User: The target is the phage gp6-like head-tail connector protein from Collinsella.

Target sequence: MALVDKVRRKLRVIYRDDEVNERIDEIMEQADSDLRSMLGITEHSFTFEDGGTEQALFLAYCFYEWNDALDDFEVNYAEKIAKCRDRWLAVEYAQKAASAEL

Starting nanobody, numbered sequentially: QVQLQESGGGLVQAGGSLRLSCAVSGSSVDRFFMDWYRQAPGKQRELVASLNLRGRTKYADSVKGRFTITRDNAKNTVYLQMNSLKPEDTAVYYCHAFKDDPDRPGLIVDYWGQGTQVTVSS

Model: All structures and binding effects discussed here are computed rather than measured.

User: What does R54H+D110E do? The nanobody's Arg54 in CDR2 forms a salt bridge with target Asp72, and Asp110 in CDR3 forms one with target Arg12.

Model: Computed binding goes up, and this mutant becomes the template. His54 hydrogen-bonds to Asp72, while Glu110 keeps the salt bridge and also rests against Arg12, perhaps thanks to its longer reach. Either substitution could be responsible.

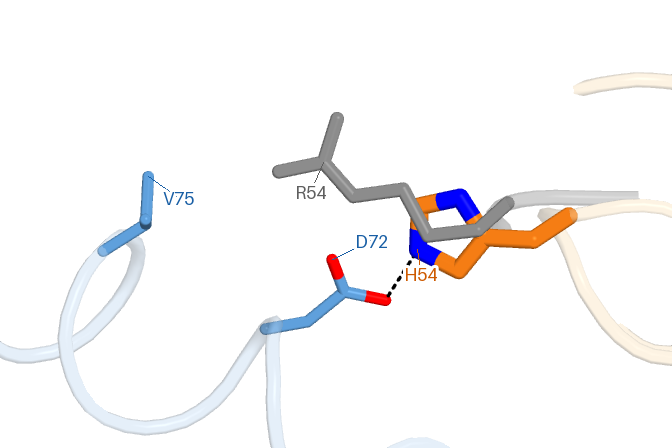
R54H beside target Asp72 and Val75, with the old side chain gray, the new one orange and target residues blue. Only one of the repeated predictions is pictured each time, with dashes for its possible hydrogen bonds; only those that persist from model to model count as bonds in the text.

User: And F33Y+L107P? Phe33 in CDR1 lies against target Phe63, Tyr64, Asn67 and Ala69; the backbone of Leu107 in CDR3 hydrogen-bonds to target Lys10.

Model: Predicted affinity decreases. Tyr33 retains only Phe63 and Asn67, and Pro107 has no stable contact. The added hydroxyl may fit poorly, and proline lacks the backbone NH that may have supported the loop.

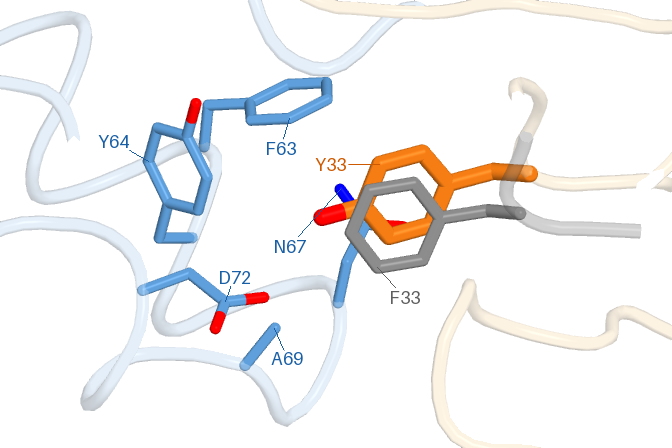
F33Y with target Phe63, Tyr64, Asn67, Ala69 and Asp72.

User: What about F33S alone, at that same contact with target Phe63 and its neighbors?

Model: It is predicted to be severely damaging, and no reliable bound arrangement emerges. Serine is probably too small and polar to cover the patch.

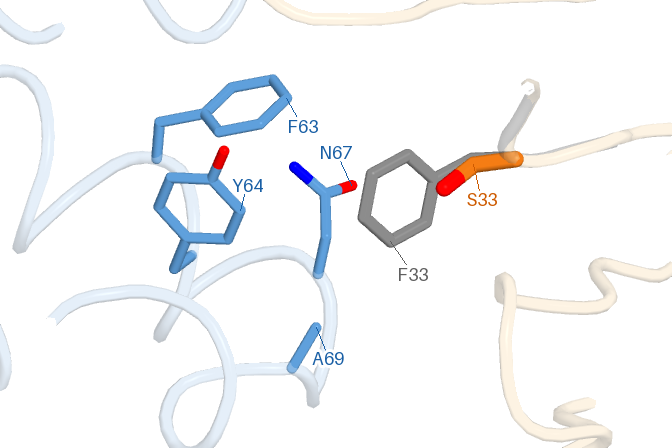
F33S laid onto the template's pose, with target Phe63, Tyr64, Asn67 and Ala69.

User: In CDR3, Phe98 sits against target Phe63 and Asn67, and Glu110 pairs with target Arg12. How does F98S+E110W fare?

Model: Computed binding goes down sharply, with the nanobody's placement uncertain. Losing either the aromatic ring or the negative charge could explain it.

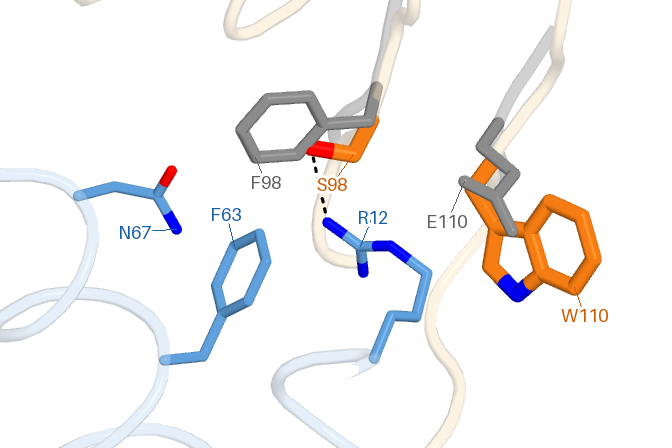
F98S+E110W with target Arg12, Phe63 and Asn67.

User: What about D100Y? Asp100 in CDR3 forms a salt bridge with target Lys10, hydrogen-bonds to Tyr64 and Tyr77, and touches Phe63.

Model: This is predicted to impair binding greatly, and the complex cannot be modelled with confidence. Tyrosine is uncharged and probably too bulky for a site suited to a small carboxylate.

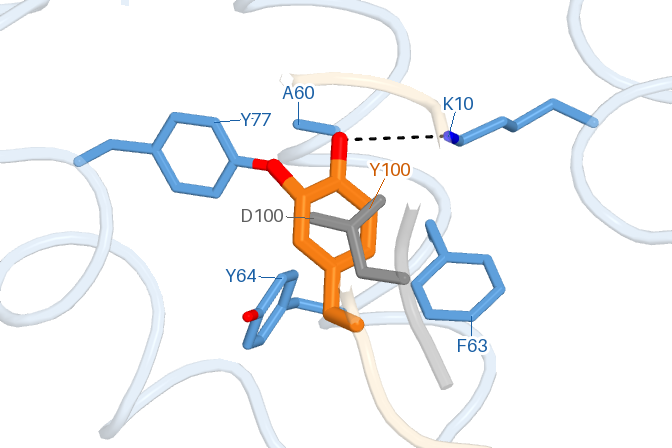
D100Y with target Lys10, Ala60, Phe63, Tyr64 and Tyr77.

User: And D100M, replacing the same aspartate?

Model: Predicted affinity again decreases steeply, without a dependable pose. Methionine is flexible but cannot reproduce the polar bonds, which suggests that bulk is not the only problem.

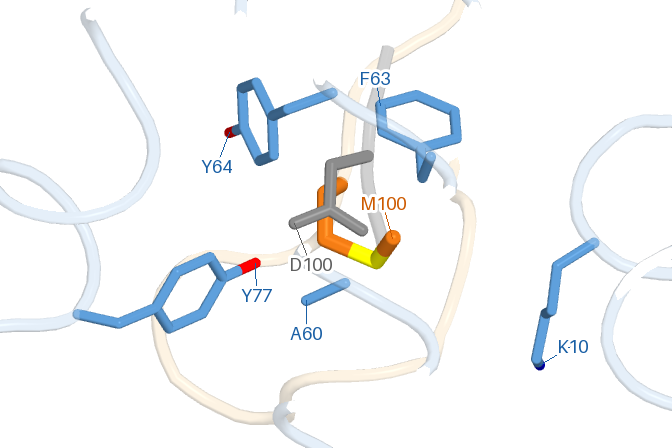
D100M with target Lys10, Ala60, Phe63, Tyr64 and Tyr77.

User: What happens with L53T+F98Y? Leu53 in CDR2 only grazes target Asp72, and Phe98 lies against target Phe63 and Asn67.

Model: The pair is predicted to be advantageous and joins the template. Thr53 hydrogen-bonds to Asp72, while Tyr98 keeps the ring's contacts and adds a hydrogen bond to Asn67. Each places a hydroxyl beside a polar partner, so both may contribute.

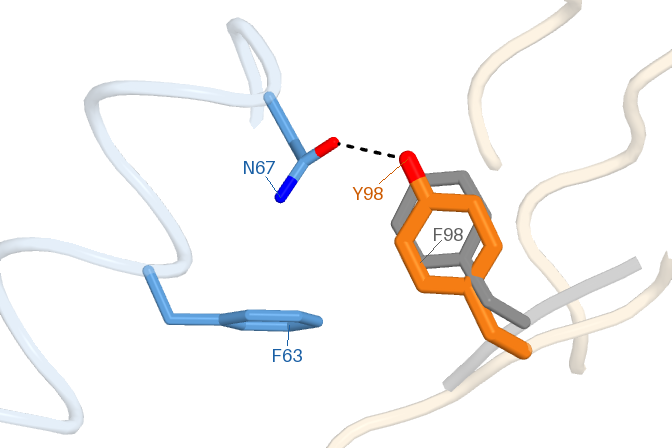
F98Y with target Phe63 and Asn67.

User: And H96Q+D101S in CDR3? His96 brushes target Arg12, and Asp101 has no consistent contact.

Model: Computed binding goes down. Gln96 gains a hydrogen bond to Arg12 and Ser101 lightly touches target Tyr77, so the contacts do not explain the decline.

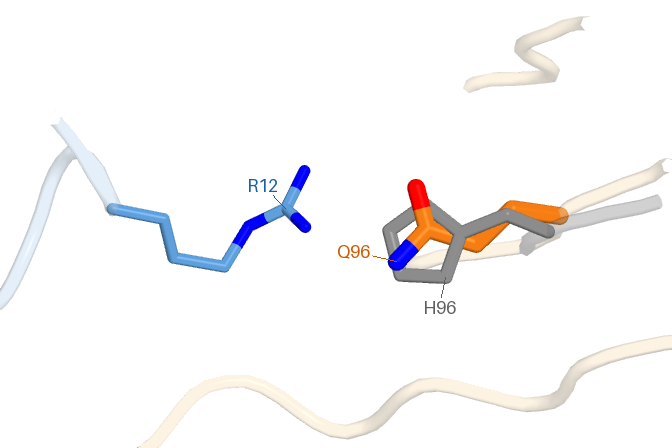
H96Q with target Arg12.

User: What about D103Y+I108Y, also in CDR3? Asp103 makes no lasting contact, while Ile108 nestles against target Lys10, Arg12 and Phe63.

Model: A large decrease in affinity is predicted, with no trustworthy pose. Tyrosine may overcrowd the space Ile108 fills, though D103Y could also be responsible.

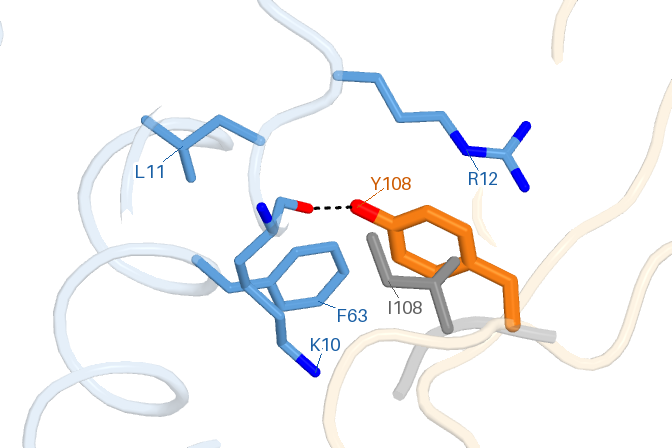
I108Y with target Lys10, Leu11, Arg12 and Phe63.

User: Pro102 in CDR3 makes only glancing contact with target Tyr77 and Lys80. What does P102M do?

Model: It is predicted to improve binding greatly, and the template now includes it. Met102 lies against Tyr77, and its backbone hydrogen-bonds to Lys80. Elsewhere, the nanobody's framework Tyr37 bonds to target Arg12, Asp100 bonds to target Tyr64, and Leu107 meets target Arg9. A long, flexible nonpolar side chain probably covers the Tyr77 ring better and may let the loop settle.

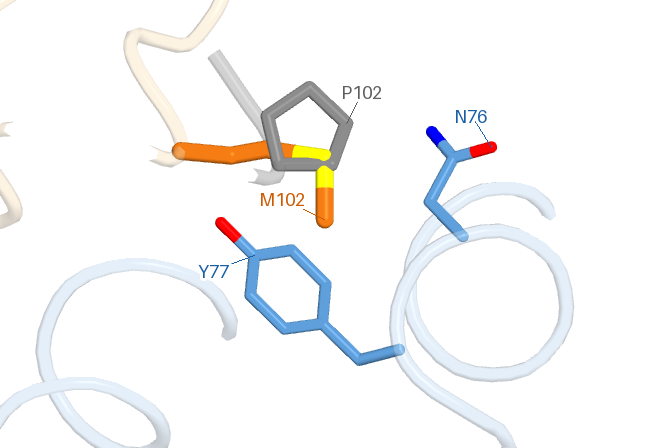
P102M with target Asn76 and Tyr77.

User: And D101G? In this template, Asp101 just skims target Lys10.

Model: Computed binding goes down steeply. Gly101 still skims Lys10, but the nanobody's Pro105 loses its backbone bond to that residue and Leu107 leaves target Arg9. Since serine here also appears in a mutant with lower predicted affinity, aspartate may help shape the loop or complement the nearby positive charge.

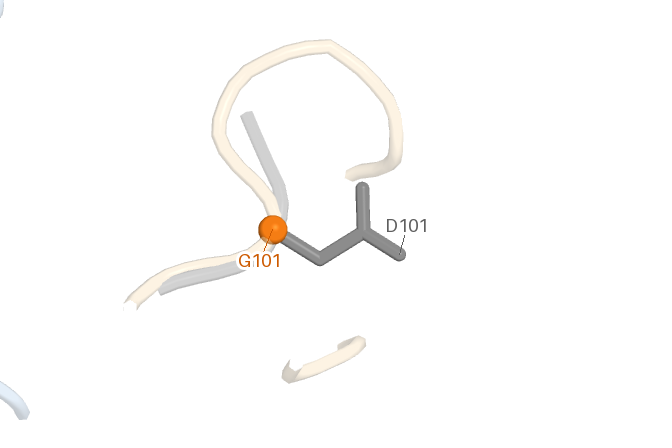
D101G, with no target residue close enough to be drawn.

User: What about D101G+P105L? Besides Asp101's light contact, Pro105 in CDR3 touches target Ala56 and bonds to Lys10 through its backbone.

Model: This is predicted to be damaging, though less so than D101G alone. The backbone of Leu105 bonds to target Arg9 instead, and the Ala56 contact disappears. Leucine may partly compensate by letting the altered loop sit differently.

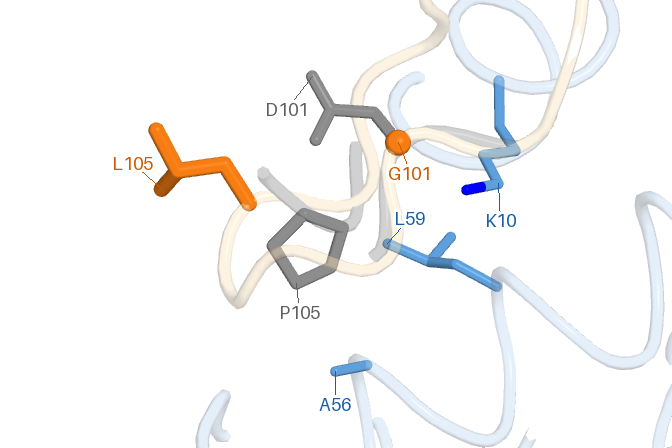
D101G+P105L with target Lys10, Ala56 and Leu59.

User: How does K58I+Y98N fare? Lys58 in CDR2 grazes target Trp66; Tyr98 rests on target Phe63 and Asn67, hydrogen-bonding to the latter.

Model: Predicted affinity decreases markedly. Ile58 still grazes Trp66, but Asn98 hardly reaches either partner. The missing ring is the likelier cause, although this mutant does not isolate it.

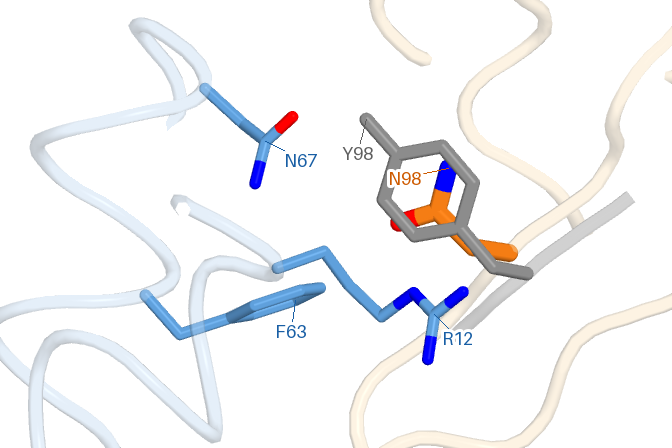
Y98N with target Arg12, Phe63 and Asn67.

User: And H54G+R56W in CDR2? His54 touches target Ala69 and hydrogen-bonds to Asp72, while Arg56 forms a salt bridge with target Asp68.

Model: Together they are predicted to impair binding. Gly54 makes no stable contact, and Trp56 only brushes Asp68. Both acidic target residues lose a polar partner, which probably accounts for it.

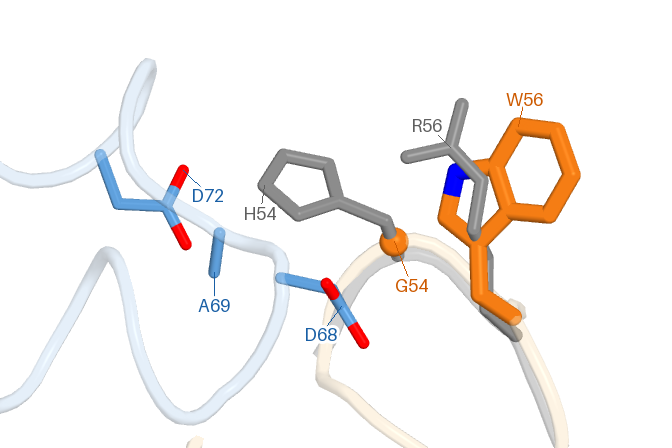
H54G+R56W with target Asp68, Ala69 and Asp72.

User: The backbone of Gly106 in CDR3 hydrogen-bonds to target Arg9. What about G106E?

Model: It is predicted to be tolerated, with little change, and the template keeps glycine. Glu106 forms salt bridges with target Lys6 and Arg9, but the backbone bond goes, as does the contact between the nanobody's Leu107 and Arg9. Gains and losses may cancel.

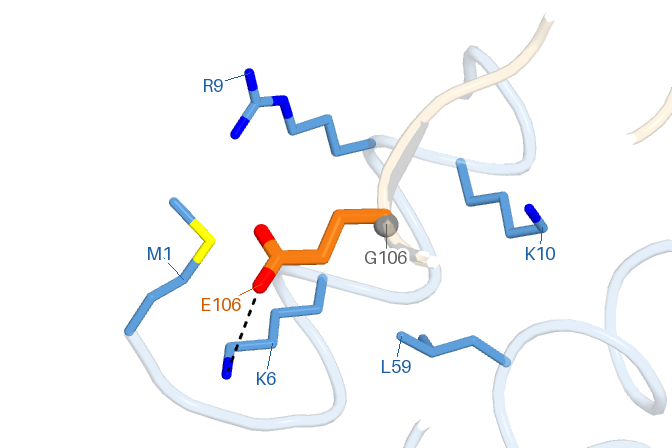
G106E with target Met1, Lys6, Arg9, Lys10 and Leu59.

User: What does N52Y+D100P do? Asn52 in CDR2 hydrogen-bonds to the target backbone at Asn67 and Asp68, and Asp100 engages target Lys10, Phe63, Tyr64 and Tyr77.

Model: Computed binding goes far down, leaving no convincing pose. Losing Asp100 may suffice, given the earlier mutants, but tyrosine could also crowd the target backbone.

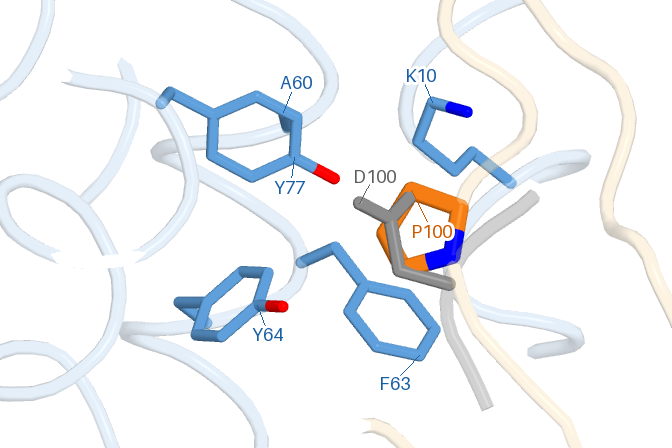
D100P with target Lys10, Ala60, Phe63, Tyr64 and Tyr77.

User: And Y98L alone, where the tyrosine meets target Phe63 and Asn67?

Model: The substitution is predicted to be highly damaging. Leu98 keeps Phe63 but loses Asn67 entirely. Nonpolar character seems insufficient, as an aromatic ring, whether phenylalanine or tyrosine, spans both residues.

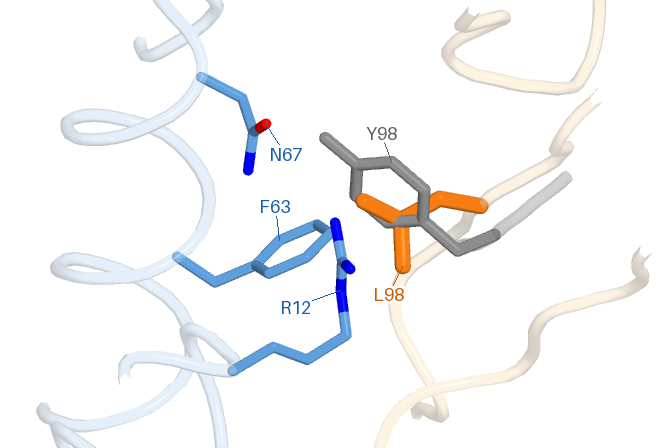
Y98L with target Arg12, Phe63 and Asn67.

User: What about D100N+P105L? Asp100 bonds to target Lys10, Tyr64 and Tyr77, and Pro105 contacts target Lys10 and Ala56.

Model: Predicted affinity decreases substantially. Leu105 preserves proline's contacts. Asn100 hydrogen-bonds to Lys10 and Tyr77 but loses the salt bridge and the bond to Tyr64. That points to the negative charge, although P105L may share responsibility.

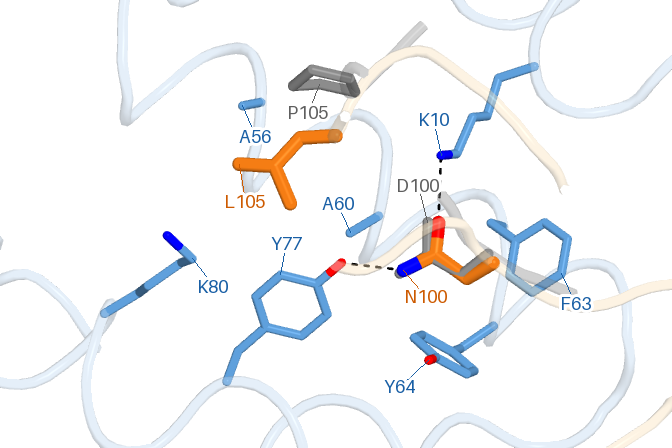
D100N+P105L with target Lys10, Ala56, Ala60, Phe63, Tyr64, Tyr77 and Lys80.

User: And N52S, where the asparagine bonds to the backbone of target Asn67 and Asp68?

Model: Computed binding goes down. Ser52 only grazes Asn67, probably being too short to make those bonds. The nanobody's Lys58 also replaces Arg56 as the partner of target Asp68, and Phe33 loses touch with target Tyr64.

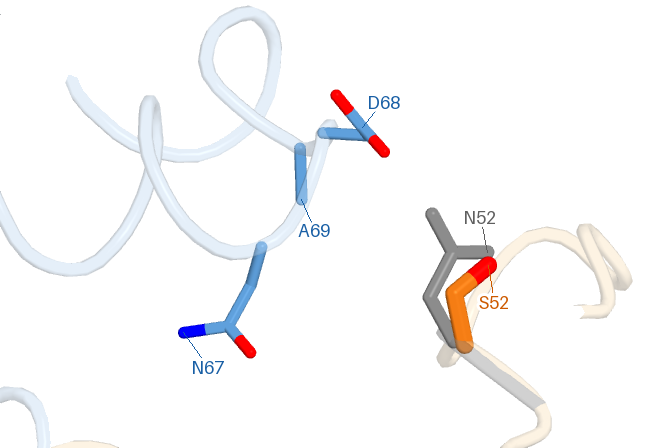
N52S with target Asn67, Asp68 and Ala69.

User: Which design is best overall, and what does this target want from a binder?

Model: The best carries L53T+R54H+F98Y+P102M+D110E. Its predicted binding is far better than the starting nanobody's, and its interface is modelled with confidence.

Final sequence: QVQLQESGGGLVQAGGSLRLSCAVSGSSVDRFFMDWYRQAPGKQRELVASLNTHGRTKYADSVKGRFTITRDNAKNTVYLQMNSLKPEDTAVYYCHAYKDDMDRPGLIVEYWGQGTQVTVSS

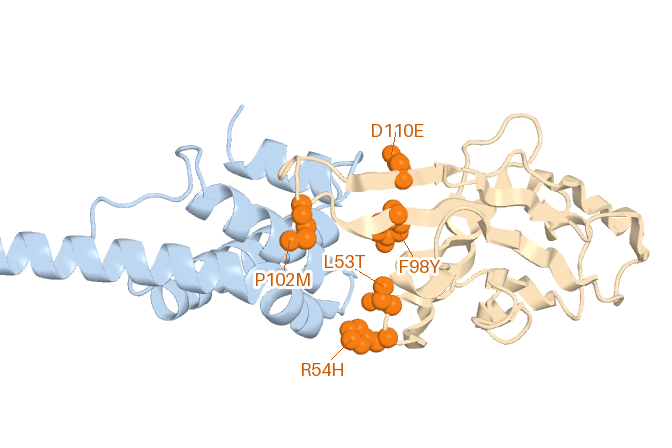
The final complex, with the target pale blue, the binder pale orange and side chains that differ from the start as orange spheres.

The predictions favor aromatic rings over target Phe63 and Asn67, supplied by the nanobody's Phe33 and Tyr98. They favor a small, negatively charged side chain, Asp100, between target Lys10, Tyr64 and Tyr77, with the flexible, nonpolar Met102 lying against Tyr77.

Around this core, the preferred design matches polar groups to the target. Asn52 reaches the backbone at target Asn67 and Asp68, Thr53 and His54 bond to target Asp72, Arg56 pairs with target Asp68, and Glu110 pairs with target Arg12. The nanobody's Ile108 fits against target Lys10, Arg12 and Phe63, while the backbone of CDR3 residues 105 to 107 holds target Arg9 and Lys10.

The predictions argue against removing the ring at nanobody position 33 or 98, neutralizing Asp100, shortening Asn52, or putting glycine at 101, even though that position hardly touches the target. Proline at 107 and a bulky ring at 108 are also suspect, on evidence from paired substitutions only. Added salt bridges, as at 106, may bring no predicted gain when they displace existing contacts.